Editing a nanobody against a Microbacterium DUF2283 protein

The target was a DUF2283 domain-containing protein from Microbacterium, or possibly one domain of it. Its binding site spanned several strands and nearby loops, mixing hydrophobic side chains with polar and acidic ones.

Target sequence: MRLTYDPEVDAAYMMLVDAIAPGQARHQVEVPHNDGIAGQFILDFTEEGKLLGLEILFASDTLPASVLAAAEPLQ

Starting nanobody: EVQLVESGGGLVQPGGSLTLSCAASGFTFSSFIMAWYRQAPGKKRELVAYITTLGNTNYMKSVKGRFTISRDNAKNSVYLQMNSLRAEDTAVYYCAALDLNLGIIYWGQGTLVTVSS

The predicted pose of the binder on its target:
Amino acid sequence: MRLTYDPEVDAAYMMLVDAIAPGQARHQVEVPHNDGIAGQFILDFTEEGKLLGLEILFASDTLPASVLAAAEPLQ
Amino acid sequence: EVQLVESGGGLVQPGGSLTLSCAASGFTFSSFIMAWYRQAPGKKRELVAYITTLGNTNYMKSVKGRFTISRDNAKNSVYLQMNSLRAEDTAVYYCAALDLNLGIIYWGQGTLVTVSS
């Protein structure tokens, strides 16, 4: 598992696997936005319904600063 | 070749409206999150709004209720309707395309919006 973060886009990706191939993420489930939470969470799944990772937008408003500081750069 | 080309920027009075457009080519538009960013002189670039591949939208707090992002996958275009403009909305606005699971980010060149009080 690893977290990547790009401060220019303010987006992060939590990867459960070592790598995701083009086309491997076939289904997305968006967590409903609620009051008091600025971030958006999107779950990426394989065709078979296995979780690959988590997309996080408005990441600086959503993740603790210590978590963002430990994240790898987005490739 | 990937291109994102913004248009619609200009000079507008406070309380006015503008529509920004971004025409995309060279990638599968419908599989990317589309977003608008802005950068005022001397400030960090900030995320203004995004629209997901499923059509869900979100906005930075200061623009909610005034700005609307939309996309037209048939025209490979994303739009930002800006209403009730304020001086603090003055910035260069950038179109971006995001595929976060692959780590792919494309940027446009930007269009200037000036709100003159």

All structures, and all verdicts on whether an edit strengthened, weakened or preserved binding, were computed rather than measured. Residues are numbered sequentially along each chain, not by an antibody scheme.

At the start, the binder's CDR2 loop lay against target Q28, E30, Q40, L57 and F58, while CDR3 reached target V9, Y13, I20 and their neighbours. Each design was made by editing the best binder so far, the parent sequence, and was compared with it.

The first design carried Y50L in CDR2, where tyrosine had hydrogen-bonded to target Q40 and rested against Q40, L57 and F58. The modelled interaction got stronger, and the edit was kept. Leucine lost the bond but touched the same residues, and binder T52 gained contact with target Q40. A smaller hydrophobic side chain may have let the loop settle more closely.

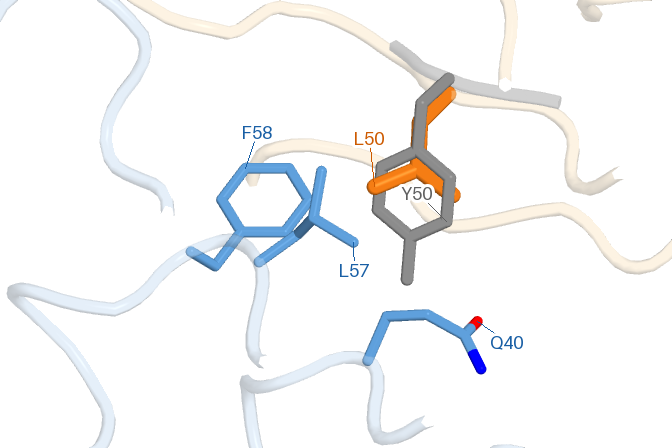
Y50L beside target Q40, L57 and F58, with the old side chain gray, the new one orange and target residues blue. Here and below, any dashes link polar atoms that lie close in one sampled model; only those that persist from model to model count as bonds in the text.

Next came G103A, at a CDR3 glycine that only grazed target L74. It was predicted to be very harmful and was dropped. The binder could not be placed reliably, so there were no new contacts to explain the result.

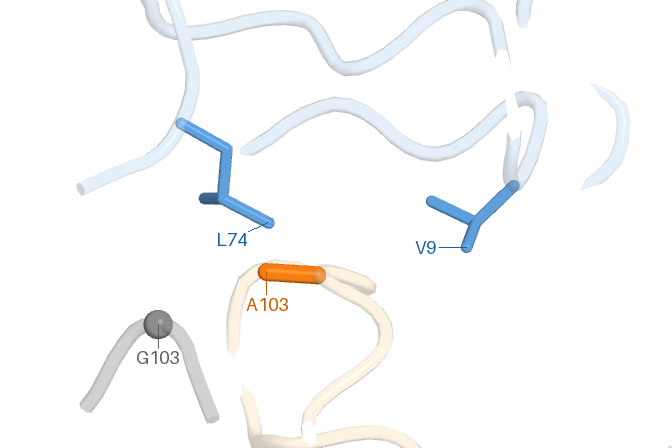
G103A laid onto the parent's pose, near target V9 and L74.

N101S shortened a CDR3 residue that lay against target Y13. Predicted binding was about the same, and the parent sequence stayed. Serine touched target Y13 and I20, suggesting that the asparagine amide was dispensable.

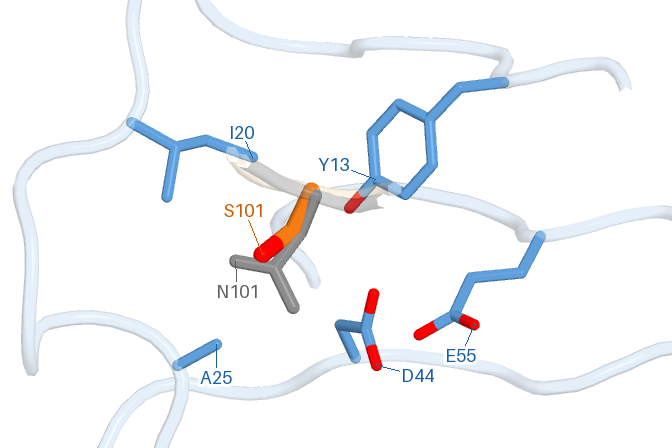
N101S with target Y13, I20, A25, D44 and E55.

L54K put a positive charge in CDR2, where leucine had leaned on target E30. The edit was predicted to be harmless but brought no clear gain and was not adopted. Lysine kept that contact and hydrogen-bonded to the target Q28 backbone, while its own backbone bonded to target E30. Elsewhere, binder N58 switched bonding partners and binder I105 left target L74, so gains and losses may have cancelled.

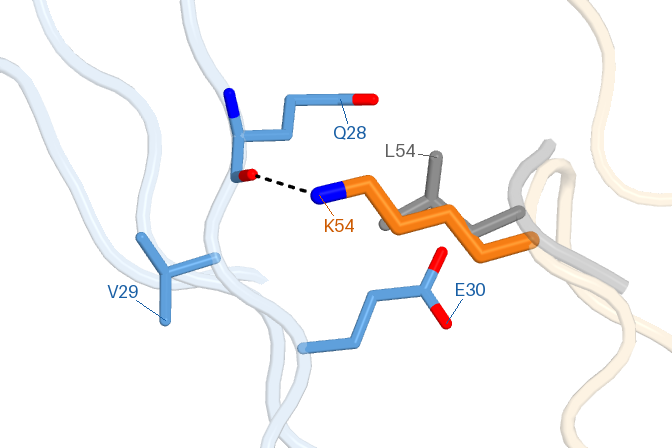
L54K with target Q28, V29 and E30.

L98I moved the branch point of a CDR3 side chain that lightly brushed target V9 and L57. The modelled interaction became much weaker, and the parent sequence was retained. Isoleucine settled against target L57, but the binder shifted: its T53 bonded to target E30 instead of Q28, its M60 left target F58, and its L100 left target A11. In this background, the new shape apparently disturbed the wider fit.

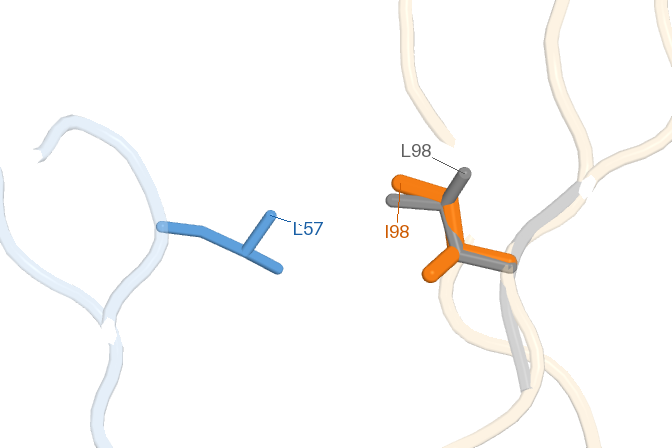
L98I near target L57, with the old binder laid onto the new pose.

The sixth design combined T52N, N56R, L98I and N101F. In CDR2, T52 and N56 had both hydrogen-bonded to target E30, with T52 also touching Q40. Binder L98 had skimmed target V9 and L57, and binder N101 had met target Y13. The set was predicted to be very harmful and was discarded. No dependable binding arrangement emerged. Replacing two partners of target E30 was a plausible cost, but no single edit could be blamed.

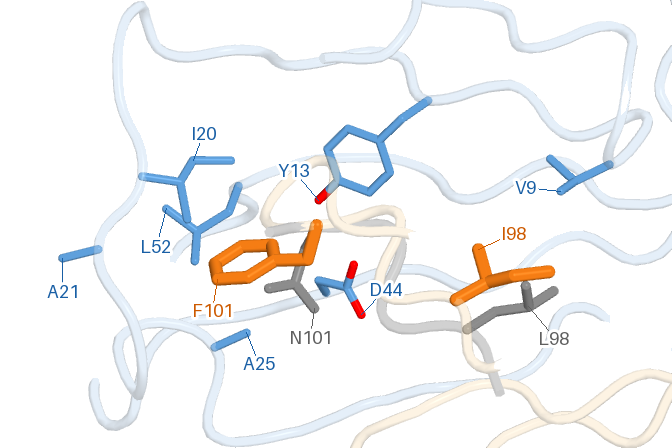
N101F and L98I with target residues including V9, Y13, I20 and D44.

Another design joined T53P, L54K, N58H and N101S. The CDR2 residues T53 and N58 had bonded to target Q28 and the A38 backbone respectively, while binder L54, N58 and N101 had touched target E30, F58 and Y13 in that order. The modelled interaction weakened, so the parent sequence stood. Proline, which has no hydroxyl, lost the bond to target Q28. Histidine bonded to target Q40, which lost contact with binder L50. Lysine reached the target Q28 backbone, and serine met target Y13 and I20. Since those two edits had been harmless alone, suspicion fell on T53P or N58H.

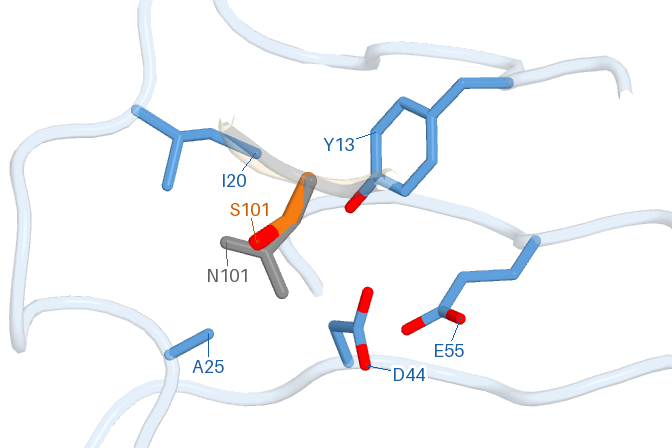
The N101S edit of this design, with target Y13, I20 and their neighbours.

L54K, L98I, N101S and G103A were then made together. Binder L54 and N101 had rested on target E30 and Y13, whereas binder L98 had only brushed target V9 and L57, and binder G103 target L74. The combination was predicted to be helpful and became the parent sequence. Lysine and serine repeated the contacts they had made alone, isoleucine lay against target V9, and alanine reached target L74 and Q75. Binder L100 gained target Y13, and binder N58 bonded to target Q40 instead of A38, although binder I105 and W107 lost contacts. Singly, two of these edits had been neutral and two very harmful in the models. The CDR3 edits may have accommodated one another, a reminder that effects within a loop need not add up.

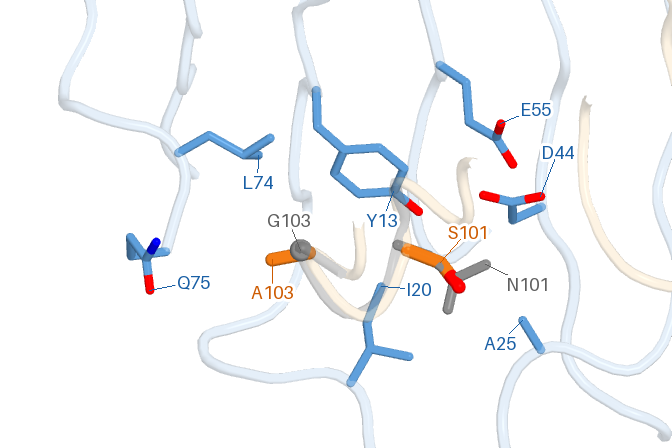
N101S and G103A with target residues including Y13, I20, L74 and Q75.

The ninth design carried K54S, N58L, S101M and L102V. Binder K54 had bonded to target Q28 and E30, and binder N58 had bonded to target Q40 while touching F58. In CDR3, S101 had met target Y13 and I20, and L102 target I20 and P22. A much weaker modelled interaction ruled the set out. Serine bonded only to target E30, leucine spread over target H33, G39, Q40 and F58 without a hydrogen bond, and valine scarcely reached target I20. Methionine added target A25 and D44, but covering an acidic group with a nonpolar one may carry a cost. The individual effects could not be separated.

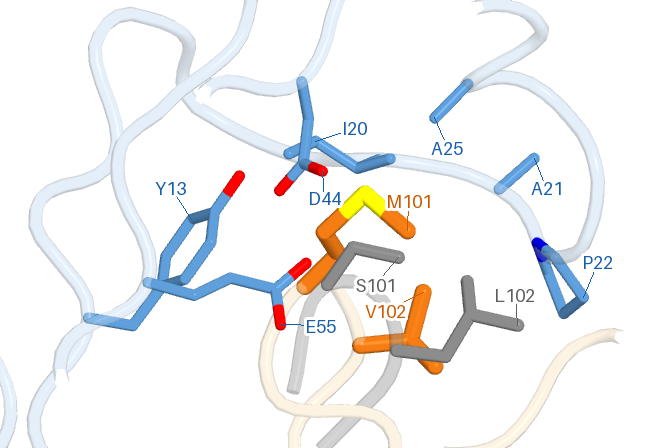
S101M and L102V with target residues including Y13, I20, P22 and D44.

L100F enlarged a CDR3 leucine nestled among target A11, Y13, E55 and L57. It was predicted to be very harmful and was not kept. Phenylalanine held on to all of these but Y13, while binder S101 also lost target Y13, binder L102 lost target P22, and binder K54 lost its bond to target Q28. The ring was probably too bulky, lifting its neighbours away.

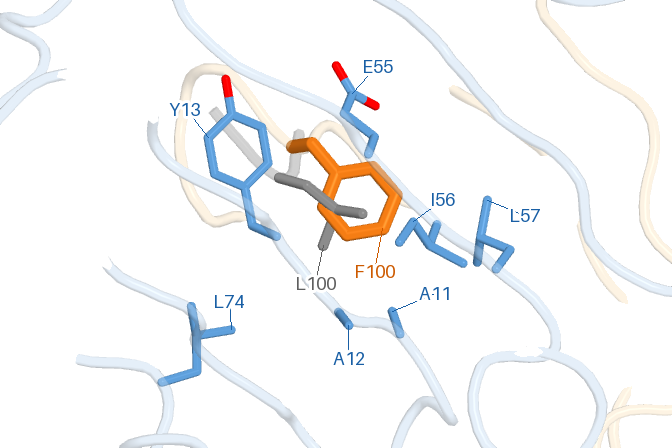
L100F with target residues including A11, Y13, E55 and L57.

I98F placed a ring where isoleucine had touched target V9. The modelled interaction got weaker, and isoleucine stayed. Phenylalanine reached both target V9 and L57, but I33 in the binder's CDR1 lost target L57, and binder N58 bonded to the target A38 backbone instead of Q40. The ring seemed to gain contact partly at another residue's expense.

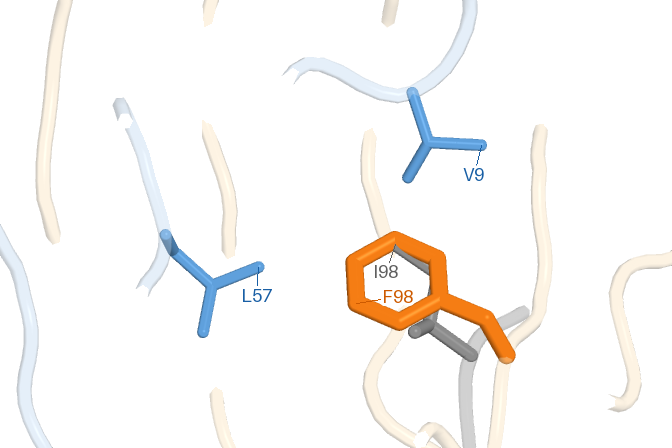
I98F with target V9 and L57.

N58K replaced the asparagine that had bonded to target Q40 and lain against F58. This edit was predicted to be harmful and was set aside. Lysine bonded to the backbone of target I37 and G39 and touched G39, Q40 and F58. Those contacts may not have repaid the lost Q40 bond and the cost of pinning a long, charged side chain.

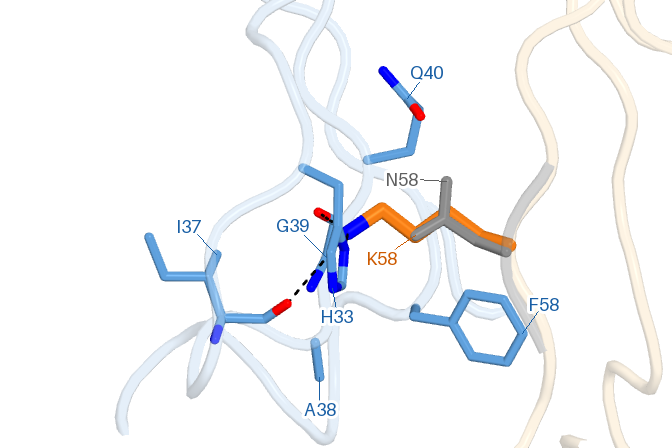
N58K with target residues including I37, G39, Q40 and F58.

T52Y changed the threonine that had bonded to target E30 and touched both E30 and Q40. The modelled interaction weakened sharply, leaving the parent sequence in place. Tyrosine lay against target Q40, I42 and L57 with no bond to E30, and binder K54 no longer rested on that glutamate. A short side chain presumably held its hydroxyl where the acid could use it.

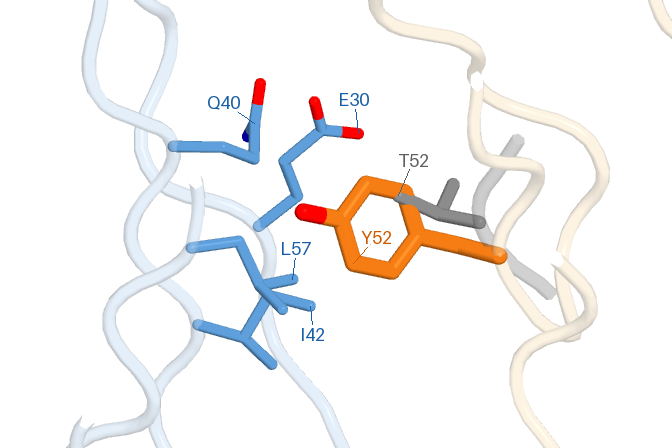
T52Y with target E30, Q40, I42 and L57.

L50Y, K54L and S101N restored starting residues in a design that also carried N58D. Binder L50 had touched target Q40, L57 and F58; K54 had bonded to target Q28 and E30; S101 had met target Y13 and I20; and N58 had engaged target Q40 and F58. Together the edits were predicted to be harmful, and none was kept. Tyrosine regained its bond to target Q40 and asparagine kept serine's contacts, but leucine lacked lysine's bonds, and both the aspartate and binder T52 lost target Q40. Undoing Y50L probably contributed, as might adding negative charge near an acidic target.

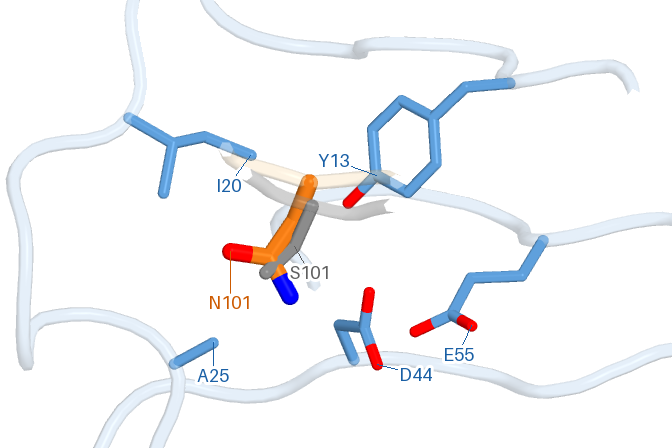
S101N with target Y13, I20, A25, D44 and E55.

T52H, T53Y, I98V and S101M followed. Binder T52 had bonded to target E30 and touched Q40, T53 had just grazed target E30, I98 had met target V9, and S101 target Y13 and I20. The modelled interaction was far weaker, and the design was dropped. Histidine turned to target I42 and bonded to E55, tyrosine lay on target Q28, valine kept target V9, and methionine met target Y13, A25 and D44. Losing the E30 bond was again a likely cost, though it was not isolated.

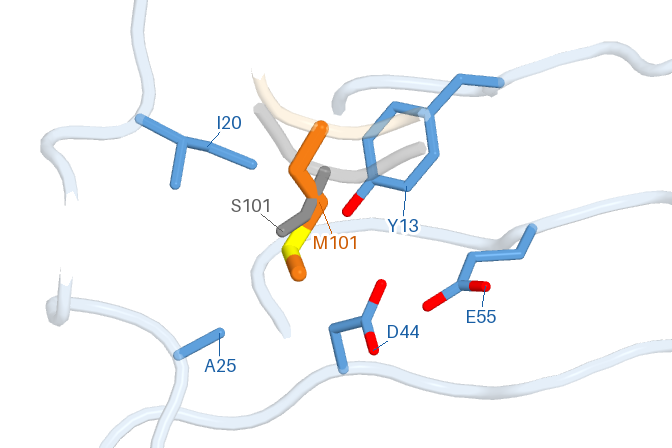
S101M with target Y13, I20, A25, D44 and E55.

D99L replaced a CDR3 aspartate that had no consistent contact with the target. The modelled interaction grew stronger, and the edit was adopted. Leucine made no lasting contact either, although binder I105 regained target L74. The contacts explained little; removing a negative charge near an acidic protein, or altering the loop's shape, might have helped.

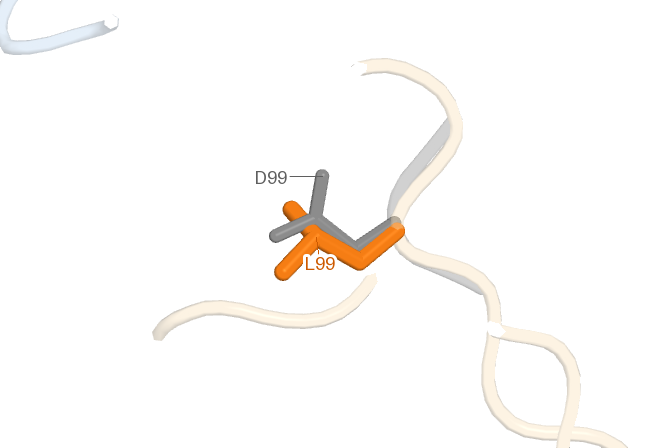
D99L, with no target residue close enough to be drawn.

The best design carried Y50L, L54K, L98I, D99L, N101S and G103A. Its modelled interaction was much stronger than the starting nanobody's, and its interface was predicted with confidence.

Final nanobody: EVQLVESGGGLVQPGGSLTLSCAASGFTFSSFIMAWYRQAPGKKRELVALITTKGNTNYMKSVKGRFTISRDNAKNSVYLQMNSLRAEDTAVYYCAAILLSLAIIYWGQGTLVTVSS

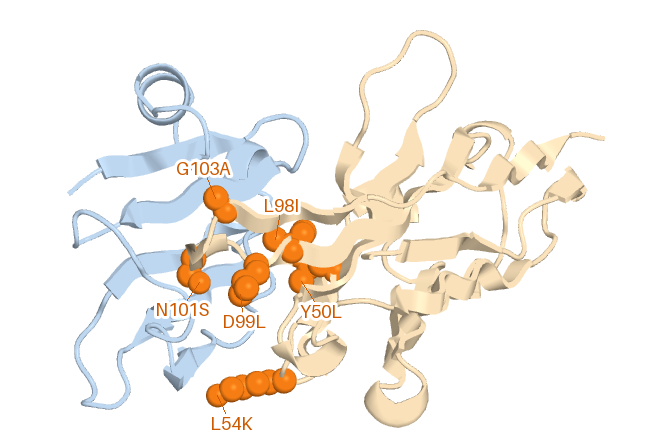
The whole final complex, with the target pale blue, the binder pale orange and side chains that differ from the start as orange spheres.

In CDR2, the predictions favored compact polar residues for the target's polar groups: binder T52 and N56 for target E30, T53 for target Q28, and N58 for target H33 and Q40. Binder K54 bonded to the target Q28 backbone, and the unedited framework K64 formed a salt bridge with target D35. Beside these, binder I33, L47 and L50 covered the hydrophobic patch of target I42, L57 and F58, with leucine preferred to tyrosine at 50.

In CDR3, they favored aliphatic side chains of moderate size: L100 among target A11, Y13, E55 and L57, L102 on target I20 and P22, and I98 and I105 joining framework Y37 around target V9. A small polar residue suited binder position 101, and leucine was preferred to aspartate at 99. Binder I98 and A103 were favored only when introduced together, alongside K54 and S101. The predictions argued against aromatic rings at binder positions 52, 98 and 100, against lysine at 58, and against giving up the bond between binder T52 and target E30 for more surface contact.